# A helical minibinder against a staphylococcal acetyltransferase

An isoleucine stands out at this site on a GNAT family N-acetyltransferase from Staphylococcus: a branched, nonpolar side chain placed where a polar loop of serine and asparagines gives way to a helix.

Target sequence: MTHIRYLTIEDLPIYHALLLQGIDKKLEVMAWKLQNKKCLEEANISRILSPETTDYNIIGAFDGEELIGAVTLIHTNRYSIAHKATLENMCVKGENHNARASISNLLMRKVFEICDEKQIEILMTSLVSNNISGKVFFSNLNFETLVLEQHARKYEDYYVDEHWLIYYFNKQDIELFE

Starting minibinder, 71 residues: MKKLTPEQKQRVINQMIEVAEEGKEAMEDQIAKLKAAPDSDIAKKAHIIKVMLDLLNTVGTYMSRSFKLLQ

A model of the two together, with the target as the first chain:
């Protein structure tokens, strides 16, 4: 039985373990933070799980006591930008793309509920360009490609491109008389 | 990183093969969903076709960018 809840600082060990496992690209939908184990230092994870860090909403999917997926919704409640949010660090367990997509859908359903509660109008995320399953997943959710960020990541002997994706909640149709 | 070695080019090719294989599997899944969709549900069929177009564009963009590295 899968249930969805916010993560807190008490979840640090299991969340850290999940993110380290997510460095495998099969587990990662949003790649830039999960490509380097050094970027996943415990102090950084502890900070974003801290109750003092109010912009980060980390949502976990649980099978019993086991954390099997997580995603981060970043929302800053400040004038002029409070209508926007960003998804980061979606990481889900599963033997195949369909199993991971099922868990990802449960997480995204909760994300959309939170966006509605917070009156978020625009949701963005990015994907490494070779993440075909992630692109199909977000396309199924009606995310649109905003731009290809060429050379979004630089490694020792190669570059990685990323797609930026955008979702518009409750688009209004405005009819204009000519 | 202005010139790739033959080893680096081979890694690019290997990644292109993996992306092509993933694209093929994803397209087969979408085609199956399209065939299974009710004949009367045009909106659902159109949605699946949109996903198929996005998939083709994604694979095509990756191949085009990667091919430049082989030249």
């Amino acid at each position: 039985m899968t249930h969805i809840r916010y993560l807190t600082i008490e979840d640090l060990p299991i969340y850290h373990a999940l993110l380290l496992q997510g460095i495998d690209k099969k587990l990662e939908v949003m790649a830039w933070k999960l490509q380097n184990k050094k970027c996943l230092e415990e102090a950084n994870i502890s900070r974003i799980l801290s109750p003092e860090t109010t912009d980060y909403n980390i949502i976990g999917a649980f099978d019993g006591e086991e954390l099997i997926g997580a995603v981060t919704l970043i929302h800053t409640n400040r004038y002029s930008i409070a209508h926007k949010a960003t998804l980061e660090n979606m990481c889900v367990k599963g033997e195949n793309h369909n199993a991971r997509a099922s868990i990802s859908n449960l997480l995204m359903r909760k994300v959309f509920e939170i966006c509605d509660e917070k009156q978020i109008e625009i949701l963005m995320t990015s994907l490494v360009s070779n993440n075909i399953s992630g692109k199909v997943f977000f396309s199924n959710l009606n995310f649109e490609t905003l731009v290809l960020e060429q050379h979004a990541r630089k490694y020792e002997d190669y570059y990685v491109d990323e797609h930026w994706l955008i979702y518009y909640f409750n688009k209004q149709d405005i009819e204009l008389f000519e | 990183m202005k010139k790739l070695t033959p080893e680096q080019k081979q890694r690019v090719i290997n990644q292109m093969i993996e992306v092509a294989e993933e694209g093929k599997e994803a397209m087969e899944d979408q085609i199956a969903k399209l065939k299974a969709a009710p004949d009367s549900d045009i909106a659902k069929k159109a949605h699946i076709i949109k996903v198929m177009l996005d998939l083709l564009n994604t694979v095509g963009t990756y191949m085009s960018r990667s091919f430049k590295l082989l030249q």

Nothing was measured at the bench, and every structure and outcome here came from computational prediction.

That isoleucine, target I132, initially lay against V19 and E22 of the binder's first helix. The binder's second helix supplied most of the other contacts, running from H47, beside target N140, to R65, which formed a salt bridge with target D161.

## Along the first helix

The Q15M variant came out level with the starting design in the prediction. Binder Q15 had only grazed target N130, and methionine settled against it more fully. A polar loop residue probably offered little reward for hydrophobic contact, and the mutation was not kept.

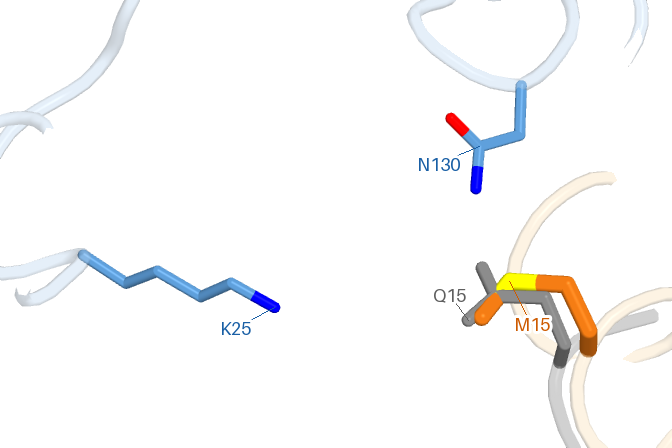
Q15M near target K25 and N130, with the old side chain gray, the new one orange and target residues blue. Only one of the repeated predictions is pictured each time, with dashes for its possible hydrogen bonds; only those that persist from model to model count as bonds in the text.

A26I was likewise expected to leave affinity about where it was. The binder's alanine had scarcely reached target I132 and V136, whereas isoleucine met both, along with H97 and S133. Neighboring binder residues gained contacts while the second helix lost some, including that of binder T61 with target L148. These changes may have offset each other, and the starting design stayed.

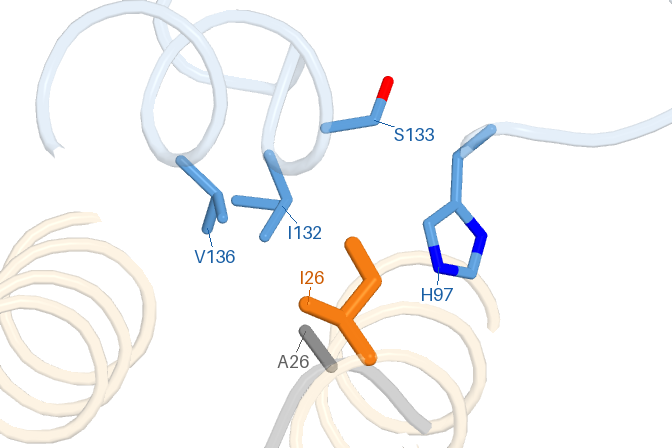
A26I with target H97, I132, S133 and V136.

E22P came out far behind in the prediction. Proline lay against target I132 just as the glutamate had, so the contacts did not explain the drop. The likely cause was in the binder's backbone, since proline lacks the amide hydrogen that helical hydrogen bonding requires.

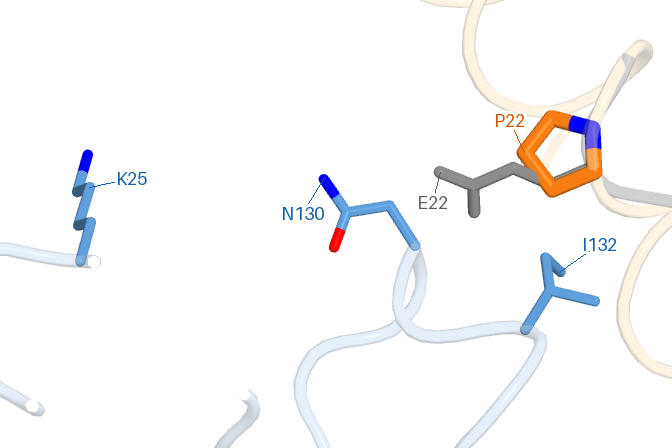
E22P beside target K25, N130 and I132.

With Q8S, predicted affinity was essentially unchanged. Binder Q8 had brushed target D157, and the shorter serine made no lasting contact. That marginal touch apparently counted for little, and glutamine remained.

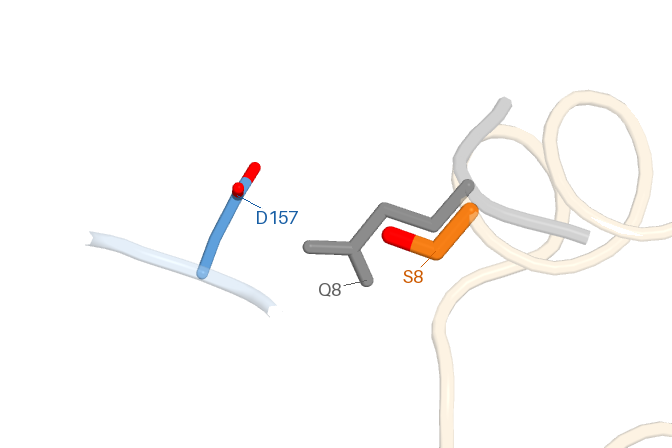
Q8S and target D157.

A26H was expected to enhance affinity, and this variant became the best design so far. Where alanine had hardly reached the target, histidine rested against H97, S133 and V136 and hydrogen bonded to S133. Binder E22 also gained hydrogen bonds to target S133, and binder L55 met target V136, although binder H47 lost its bond to target N142. Isoleucine had filled the same space without benefit, which suggested that the polar pairing around S133 mattered more than bulk.

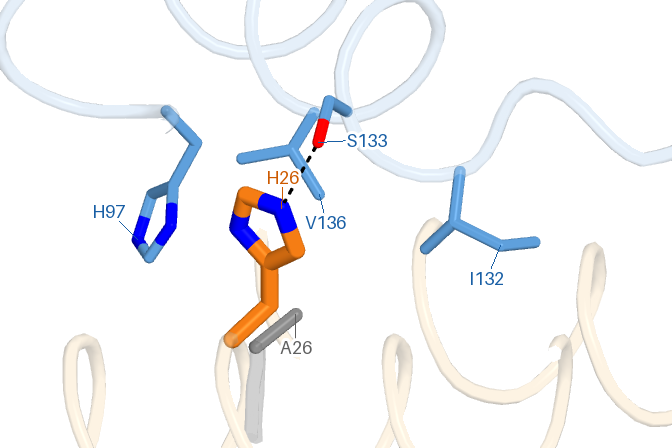
A26H among target H97, I132, S133 and V136.

## The contact face of the second helix

Made on the H26 design, V51F fell far behind in the prediction. Phenylalanine kept the valine's contacts with target S139 and N140 and added V136, while binder D54 gained a salt bridge to target K135. However, binder H47 lost its backbone hydrogen bond and packing with target N140, and binder K50 lost its bond to the backbone of target S139. The ring may have wedged this end of the helix away from its partners.

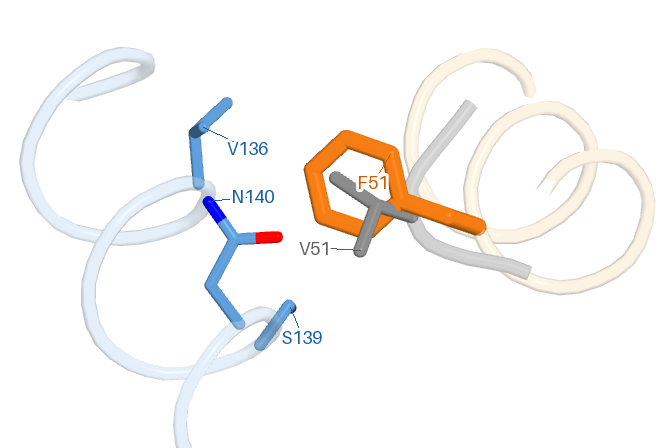
V51F against target V136, S139 and N140.

The prediction for T58L was reduced affinity. Binder T58 had both touched and hydrogen bonded to target K135. Leucine kept the touch and reached target I132 and H163, but could not make the bond, and binder L55 slipped off target V136. The added nonpolar contact presumably fell short of repaying those losses.

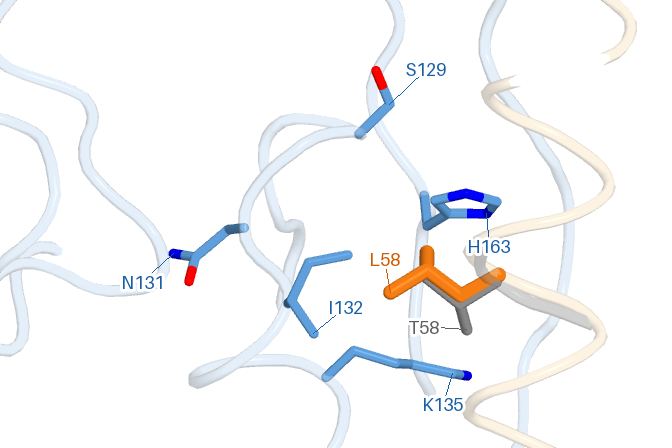
T58L with target S129, N131, I132, K135 and H163.

Y62Q was expected to reduce affinity sharply. The binder's tyrosine had lain across target S129 and N130; glutamine still touched N130 and made a hydrogen bond to S129. Neither that bond nor new polar contacts elsewhere compensated, suggesting that the broad ring was what suited this loop.

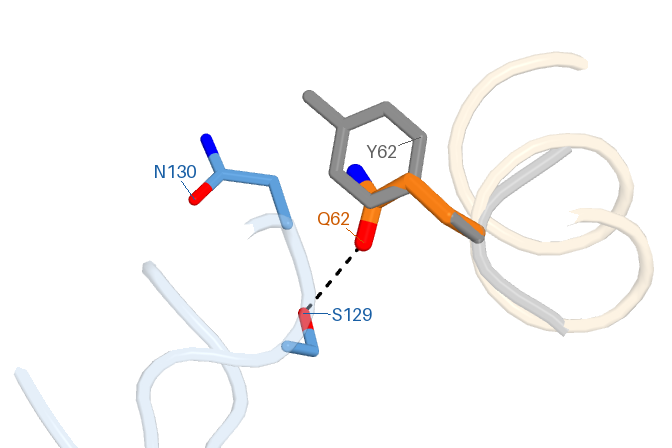
Y62Q beside target S129 and N130.

Y62I also finished far behind the best design so far in the prediction. Isoleucine contacted the same two target residues as tyrosine, though binder V19 lost touch with target N130. With both a polar and an aliphatic replacement faring badly, tyrosine's shape seemed important, although a role for its hydroxyl could not be excluded.

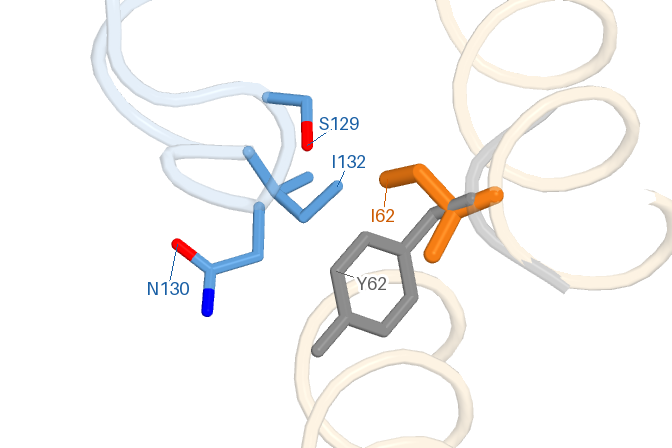
Y62I beside target S129, N130 and I132.

A large loss of predicted affinity followed L55Y. Binder L55 had rested on target V136, and tyrosine extended that contact to I132. Farther along, binder V59 met target I132 and binder R65 left target L148. Those shifts hinted that the helix had to resettle around a side chain too large for its place.

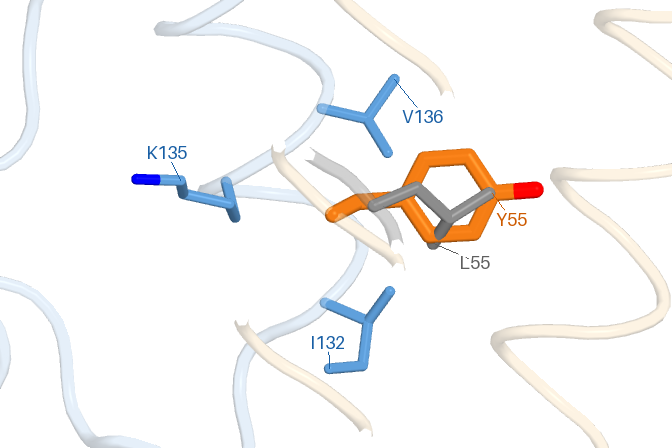
L55Y near target I132, K135 and V136.

T58F came out ahead in the prediction and joined H26 in the best design so far. Phenylalanine gave up the threonine's hydrogen bond to target K135 but spread across S129, N131, I132, K135 and H163. Elsewhere, binder H26 reached target I132, binder K50 traded a bond to target S139 for one to N142, and binder E22 lost its bond to the backbone of target S133. Leucine had sacrificed the same K135 bond without engaging the loop, so the ring's wider reach plausibly made the exchange worthwhile.

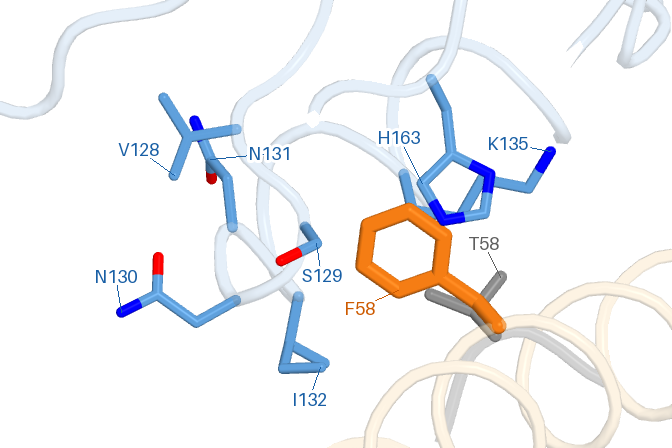
T58F with target V128, S129, N130, N131, I132, K135 and H163.

## Around the margins of the interface

On the design carrying H26 and F58, M63Q made no appreciable difference to the prediction. Neither methionine nor glutamine at this binder position engaged the target consistently, and the mutation was not carried forward.

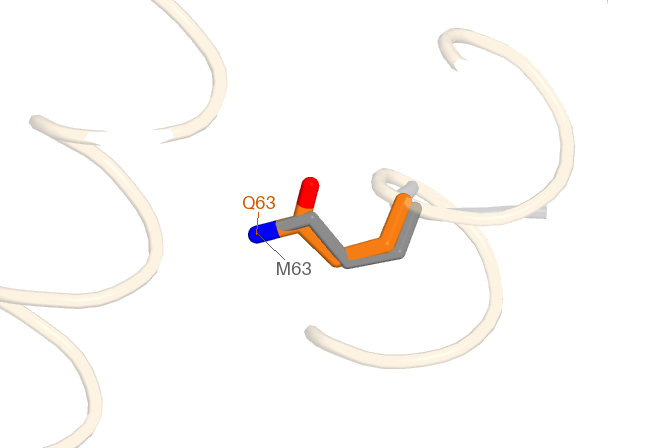
M63Q on the binder, with no target residue near enough to draw.

S64A ran about even with the best design so far in the prediction. Neither side chain held a contact with the target. Binder D29 picked up one with target H97, to no evident advantage, and serine stayed.

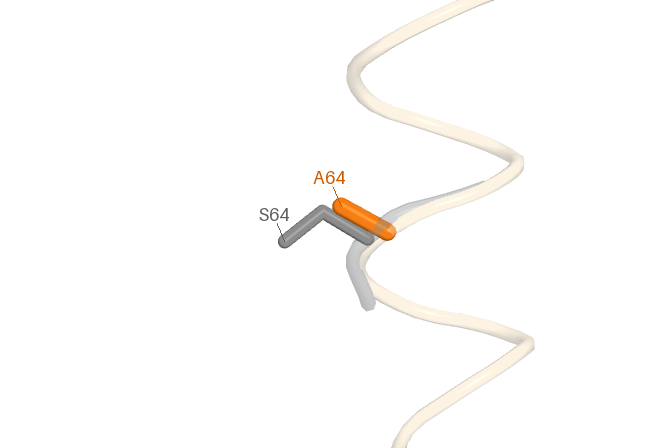
S64A, with no target residue close enough to appear.

Affinity was expected to hold steady with A36N. This position on the binder's first helix stayed clear of the target with either side chain, which probably explained its tolerance. Alanine was retained.

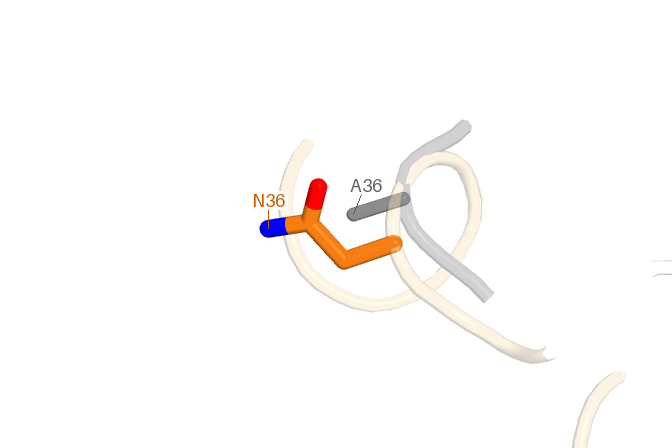
A36N, shown without target residues because none lay nearby.

E25P came out behind in the prediction and was dropped. Binder E25 had only skimmed target H97, and proline had no persistent contact at all. Next door, binder H26 lost its hydrogen bond to target S133, while binder F58 gained contact with target N130. Proline probably disturbed the helical turn that positioned the histidine.

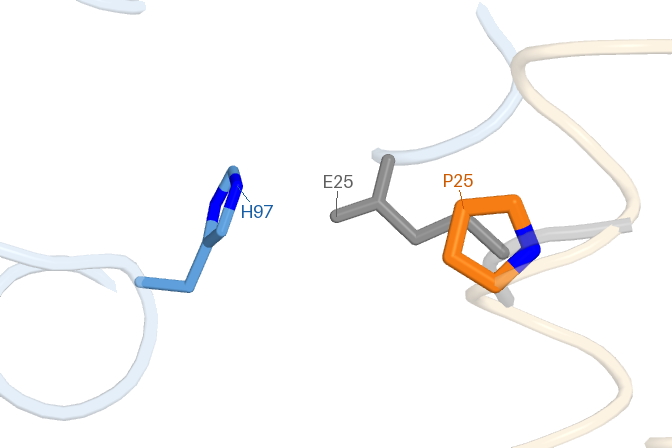
E25P near target H97.

## The assembled interface

The best design overall carried A26H and T58F. It came out ahead of the starting design in the prediction, and its interface was modelled with confidence.

Final sequence: MKKLTPEQKQRVINQMIEVAEEGKEHMEDQIAKLKAAPDSDIAKKAHIIKVMLDLLNFVGTYMSRSFKLLQ

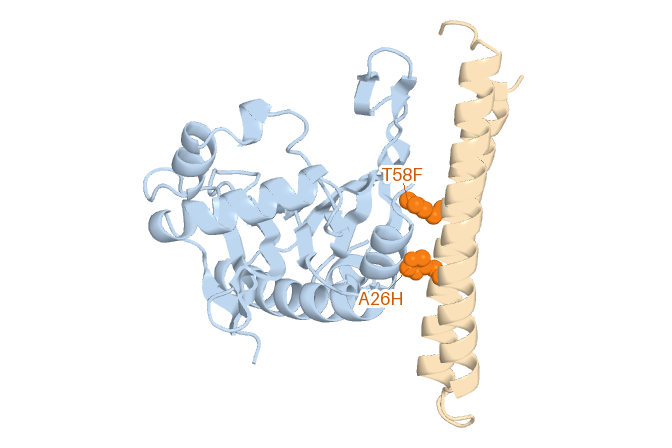
The final complex, with the target pale blue, the binder pale orange and the side chains from A26H and T58F as orange spheres.

The predictions favored a binder that surrounded target I132 and satisfied the polar groups beside it. On the first helix, that meant V19 and E22 against the isoleucine, with a histidine at position 26 that could both pack and hydrogen bond to target S133. On the second, it meant phenylalanine at 58, spanning the target's loop, helix and strand, and tyrosine at 62 over target S129 and N130. Binder positions 51 and 55 did better with valine and leucine than with the aromatic residues tried.

Polar contacts flanked this core: binder H47, K50 and D54 around target S139, N140 and N142, and binder R65 and R11 at target D161 and D157, respectively. None of these was mutated, so their individual worth remained untested. The predictions argued against proline at binder positions 22 and 25, large rings at 51 and 55, leucine at 58, and exchanging the tyrosine at 62 for a smaller, nonaromatic side chain.